# A helical minibinder against PTS sugar transporter subunit IIA

The starting design is a 70-residue minibinder with two helices joined by a loop, both lying against the target, PTS sugar transporter subunit IIA from Desulfomicrobiaceae. All structures here are modelled, and every verdict on binding is a prediction drawn from them, not a measurement.

Target sequence: MQFSEFLHPSHVLPELSARTKTEVLAELVRPVIPLFPSVSPEAVVQILLERERLGSTAIGDGIAIPHGNVDGLDHIAVVVGRSTQGVEFDSVDHKPVHIITLVLAPAGGAGMHLKVLASLARLLRDVNFRQSFLSAPPSQLFELMTSYPLA

Starting design: SEEERRIEAEQRRLFEAFERFERQHVRLIGRGDPETNRRIYADGTRRFLESLAELDERLERARARRRRRQ

On the binder's first helix, F15 rests against target H113 and L114, and E22 forms a salt bridge with target R51. H25, V26 and the loop residue I29 gather around target L54. The second helix runs from R38, paired with target D90, through Y41, L49, L52 and A53 to D56 and E57, which pair with target R122 and R125.

Each trial mutates the binder and is compared with the parent sequence, meaning the best design so far.

## Along the two helices

Problem 1. What does L49G, midway along the second helix, do to binding?

Solution. The variant is predicted to bind much more weakly. L49 lies against target A121, whereas with glycine the binder cannot be placed reliably. Removing the side chain probably leaves a hydrophobic gap and may also loosen the helix.

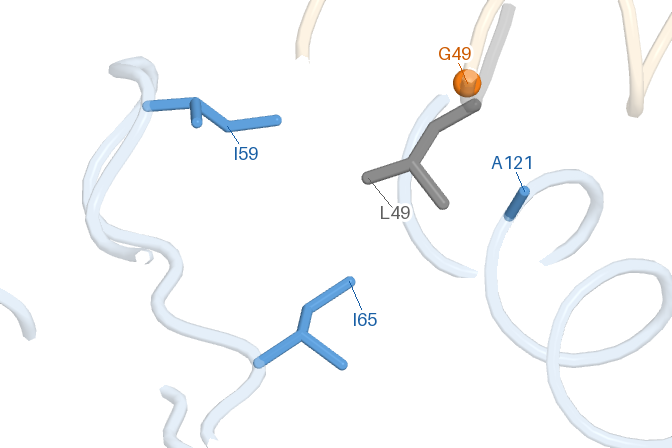
L49G laid onto the parent's pose near target I59, I65 and A121, with the old side chain gray, the new one orange and target residues blue. Only one of the repeated predictions is pictured each time, with dashes for its possible hydrogen bonds; the discussion ignores those that don't recur across predictions.

Problem 2. How does R38M, early in the second helix, fare?

Solution. It is predicted to bind more weakly. R38 forms a salt bridge with target D90, which neutral methionine cannot supply. That loss may matter in this parent, but the variant has no dependable pose to confirm it.

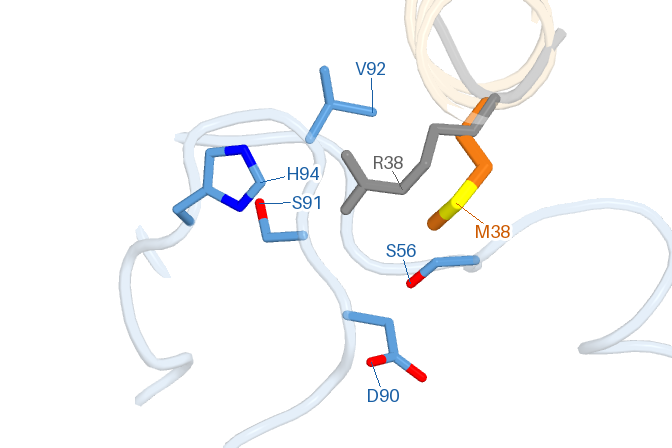
R38M near target S56, D90, V92 and H94.

Problem 3. F15V shrinks a side chain on the first helix. What follows?

Solution. Predicted binding is about the same. Valine gives up target H113 but keeps L114, while binder R46 and A53 lose touch with target I59 and R125, respectively. A smaller hydrophobic group seems sufficient here.

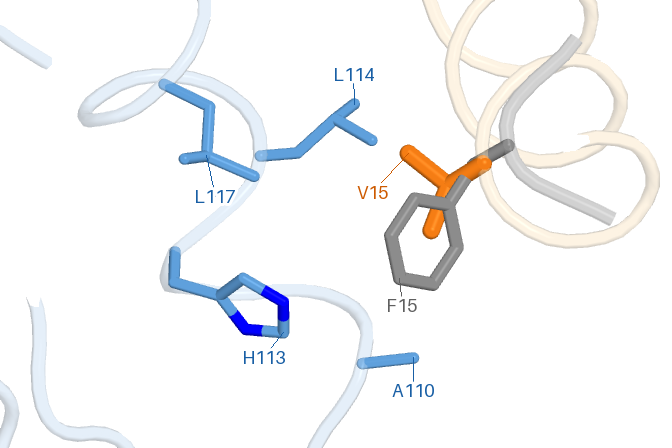
F15V beside target A110, H113, L114 and L117.

Problem 4. What is the effect of E22M, further along that helix?

Solution. The mutant is predicted to bind more weakly. E22 pairs with target R51, and no trustworthy pose emerges with methionine. The likely cost is leaving that arginine without its acidic partner.

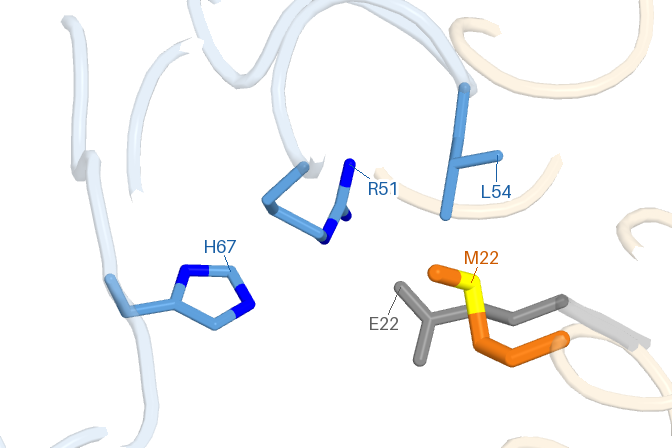
E22M near target R51, L54 and H67.

Problem 5. Does R39T, on the second helix, change anything?

Solution. The prediction is essentially unchanged. R39 only grazes target V92 and threonine makes no lasting contact, so there is apparently little to lose. The starting design remains the parent sequence.

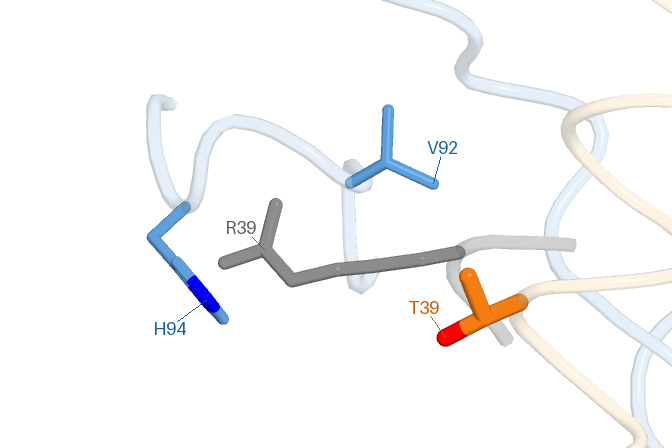
R39T near target V92 and H94.

## Facing target L114 to R125

Problem 6. What happens with L52Y, on the second helix?

Solution. This variant is predicted to bind far more weakly. L52 nestles among target L114, L117 and A118, while tyrosine leaves the pose uncertain. Its rigid ring and polar hydroxyl probably fit poorly on this close, nonpolar patch.

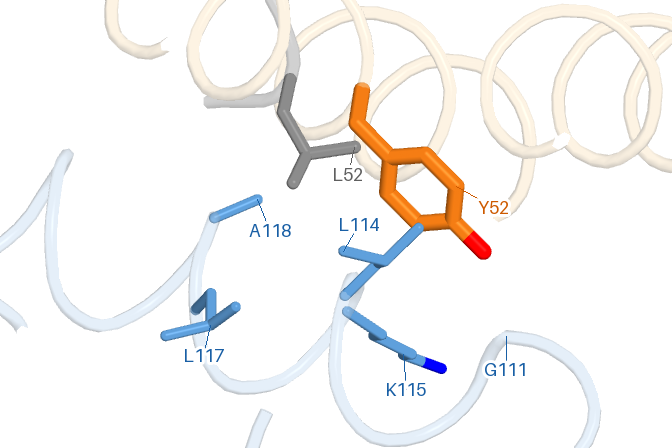
L52Y beside target L114, K115, L117 and A118.

Problem 7. How does R12K + A53R, with a mutation on each helix, compare?

Solution. The pair is predicted to bind much more weakly. R12 merely brushes target L114, but A53 sits against target A121, R122 and R125. The variant yields no reliable pose. A long, positive side chain beside those arginines is the likelier culprit, though this trial cannot separate the mutations.

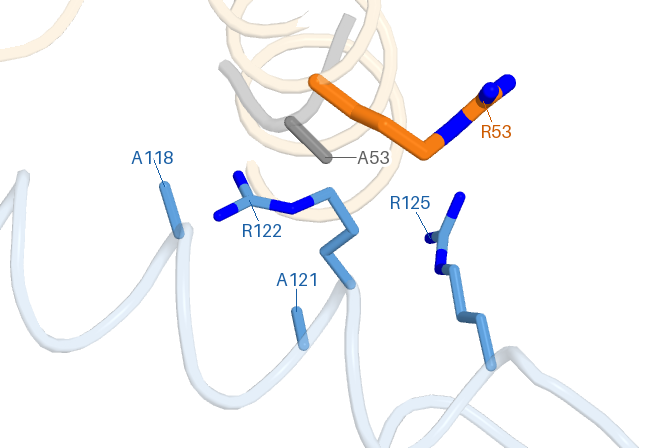
A53R facing target A118, A121, R122 and R125.

Problem 8. What about E50L + A53R, both on the second helix?

Solution. Again the binder is predicted to bind much more weakly, and its placement is unresolved. E50 has only a glancing contact with target R125. A53R is common to both pairs, which strengthens the case for crowding and charge repulsion, although it is never tested alone.

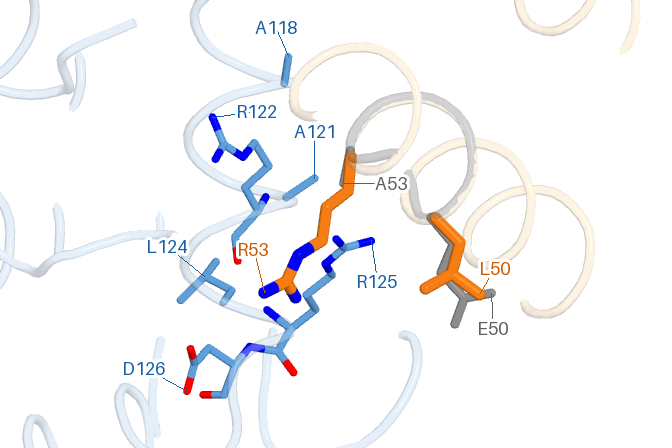
E50L + A53R laid onto the parent's pose near target A121, R122, R125 and D126.

Problem 9. A53G removes the side chain at the same position. What is the result?

Solution. It is predicted to bind more tightly and becomes the parent sequence. Glycine only skims target A118, A121, R122 and R125, but binder L49 now reaches target I59, and E60 meets target R122 and L150. Losing the methyl group may let the helix settle closer. The gain comes despite losing binder F15's contact with target H113 and the salt bridge from binder R38 to target D90, so that bridge is not always needed.

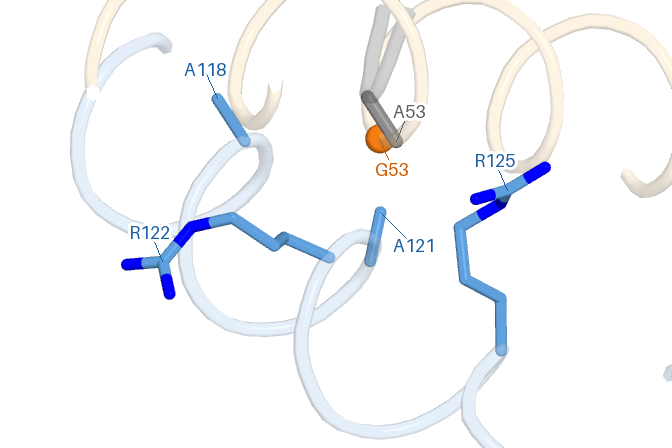
A53G facing target A118, A121, R122 and R125.

## The rim and centre of the interface

Problem 10. R63D reverses a charge late in the second helix. How does it do?

Solution. The mutant is predicted to bind far more weakly. R63 hardly reaches target M1, and aspartate holds no contact. Far away, binder Y41 loses its hydrogen bond and packing with target R51, while F15 regains target H113. The local contacts do not explain so large an effect.

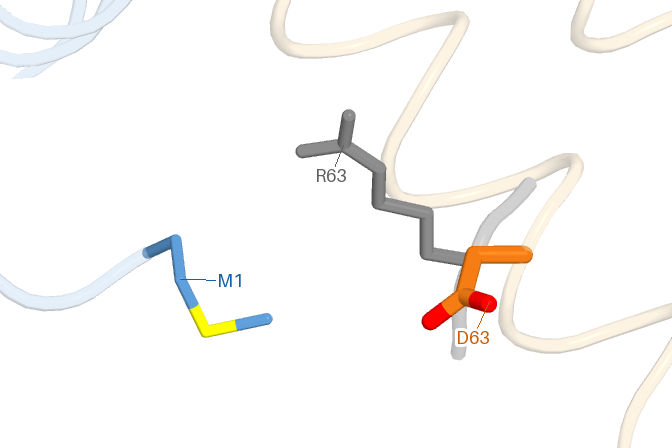
R63D near target M1.

Problem 11. What comes of Q11L + I29Q, in the first helix and the loop?

Solution. Together they are predicted to bind much more weakly, with no credible pose. Q11 lightly touches target L114 and A118, and I29 leans on target L54. Making that loop contact polar could be costly, but either mutation may be responsible.

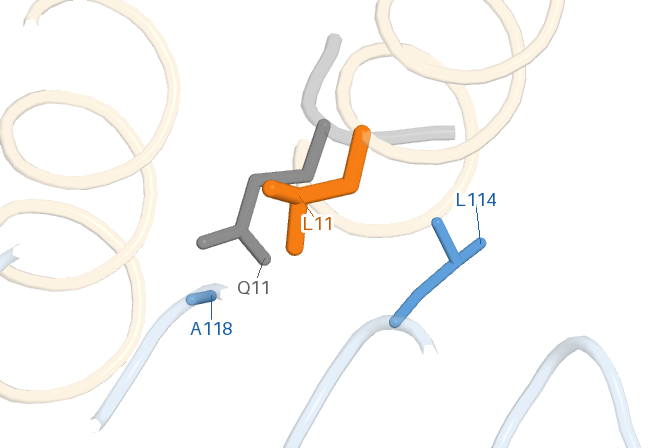
Q11L near target L114 and A118.

Problem 12. L49F puts an aromatic ring on the second helix. What does it do?

Solution. The variant is predicted to bind more tightly and is carried forward. In the parent sequence, leucine contacts target I59, I65 and A121. Phenylalanine keeps I59 and I65 and trades A121 for H67 and L117, while binder A42 leaves target V92. The ring probably fills this largely hydrophobic pocket better, consistent with the cost of emptying it in trial 1.

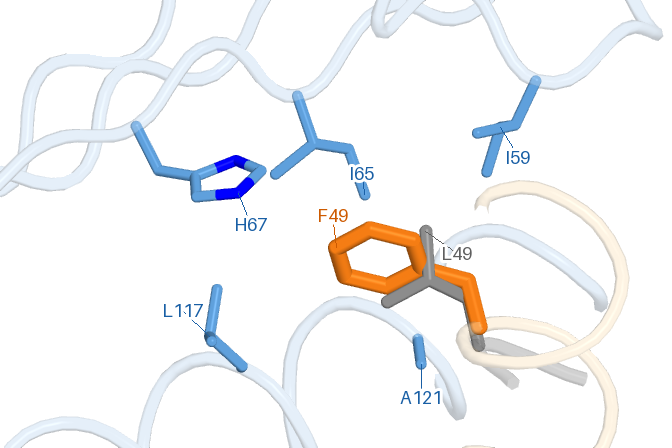
L49F among target I59, I65, H67, L117 and A121.

Problem 13. How does I29Y + E60D, in the loop and second helix, turn out?

Solution. It is predicted to bind more weakly. Tyrosine loses I29's hold on target L54, and binder H25 loses its hydrogen bond to that residue's backbone. The shorter D60 forms a salt bridge with target R122 but no longer reaches L150. New contacts from binder E22 to target H67 and binder L52 to target A121 apparently fail to compensate. Neither mutation can be blamed alone.

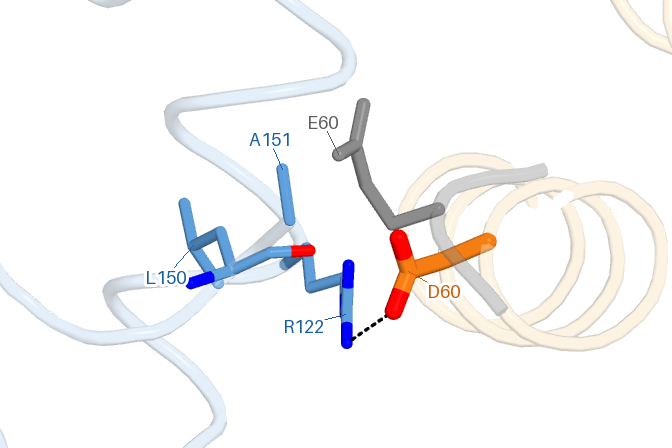
E60D near target R122, L150 and A151.

Problem 14. What does E19Q + H25Q do on the first helix?

Solution. This pair is predicted to bind more tightly, and both mutations enter the parent sequence. Position 19 has no persistent target contact before or after, and Q25 gives up the histidine's packing and backbone hydrogen bond with target L54. The contacts do not account for the gain. Altered charge or helix stability might, but the credit cannot be divided.

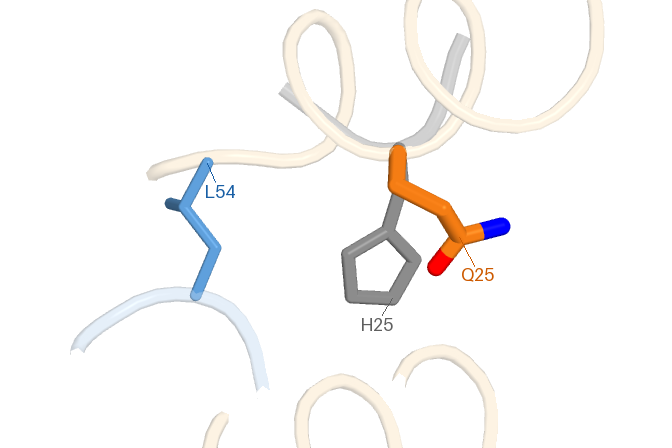
H25Q near target L54.

## Around target R122, the hydrophobic core and target R51

Problem 15. D56Q removes a charge from the second helix. Does it matter?

Solution. Predicted binding hardly moves, and D56 stays. Glutamine loses the salt bridge with target R122 but still lies against A118 and R122, and binder L52 picks up target A121. Packing may count for as much as charge here.

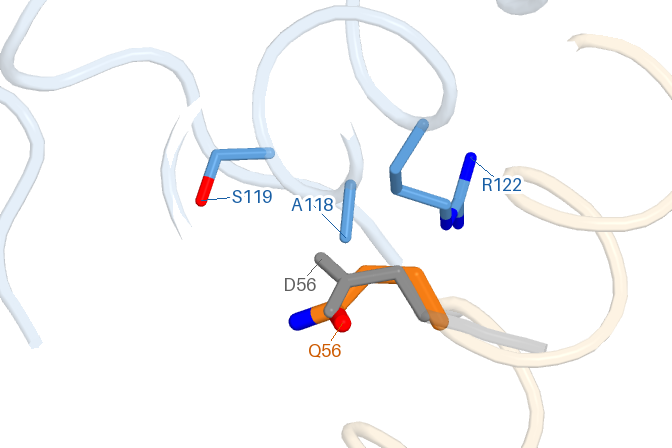
D56Q beside target A118, S119 and R122.

Problem 16. F49H exchanges one ring for another. What is the outcome?

Solution. With histidine, the binder is predicted to bind far more weakly. F49 sits among target I59, I65, H67 and L117, whereas H49 gives no dependable pose. A smaller, polar ring is probably costly to bury there, suggesting that the pocket favors nonpolar bulk over aromaticity alone.

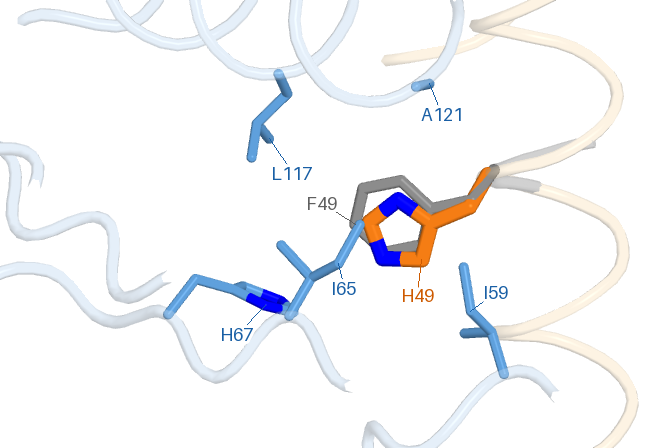
F49H laid onto the parent's pose among target I59, I65, H67, L117 and A121.

Problem 17. What is the effect of F18P, within the first helix?

Solution. The mutant is predicted to bind much more weakly. F18 only brushes target R51, and proline makes no stable contact. Binder E22 loses its salt bridge with target R51 and L52 leaves target L114, although F15 gains target H113 and A42 gains target G55. Proline lacks a backbone amide hydrogen, so it probably distorts the helix and displaces other contacts.

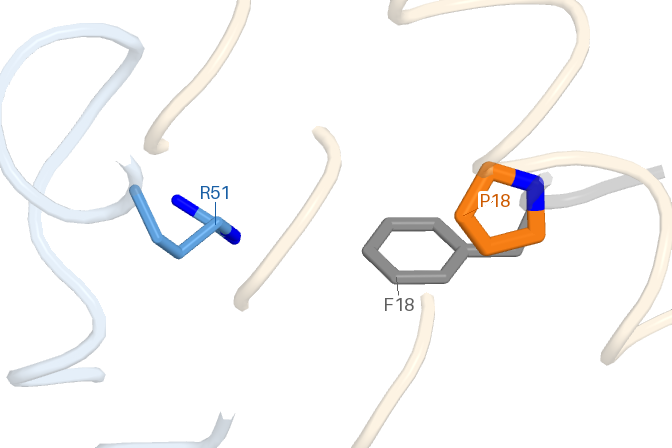
F18P near target R51.

Problem 18. How does R46A + L52M, both on the second helix, compare?

Solution. The combination is predicted to bind much more weakly. A46 still touches target I59. Methionine keeps target L114 and A118 but swaps L117 for A121, and binder F49 loses target H67. Binder F15 gains target L117, and E22 a hydrogen bond to target H67. The core may be repacking less favorably, though the lost arginine could also contribute.

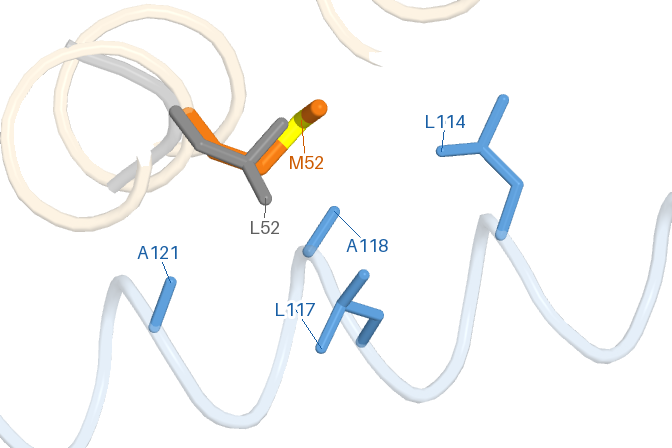
L52M beside target L114, L117, A118 and A121.

## The interface as a whole

The best design comes from trial 14 and carries E19Q + H25Q + L49F + A53G. It has a confidently modelled interface and is predicted to bind much more tightly than the starting design.

Final design: SEEERRIEAEQRRLFEAFQRFERQQVRLIGRGDPETNRRIYADGTRRFFESLGELDERLERARARRRRRQ

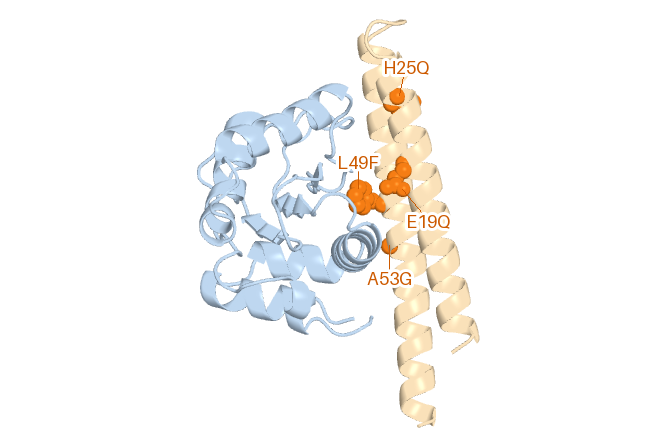
The final complex, with the target pale blue, the binder pale orange and side chains that differ from the start as orange spheres.

The predictions favor a nonpolar core: phenylalanine at binder position 49 against target I59, I65, H67 and L117, and leucine at 52 against target L114, L117 and A118. Position 53 does best with glycine, while 15 accepts either phenylalanine or valine beside target L114.

Around that core, they favor keeping acidic E22 and hydrogen-bonding Y41 at target R51, and I29 at target L54, although I29 is only changed in pairs. Binder E54, D56, E57 and E60 face target R122 and R125, with the charge at 56 appearing optional. Glutamines at 19 and 25 are favored together, for reasons that remain unclear.

The predictions argue against glycine or histidine at 49, tyrosine at 52, methionine at 22, proline at 18, aspartate at 63 and, in the starting design, methionine at 38. They also suggest keeping bulky positive side chains out of position 53, next to the target's arginines.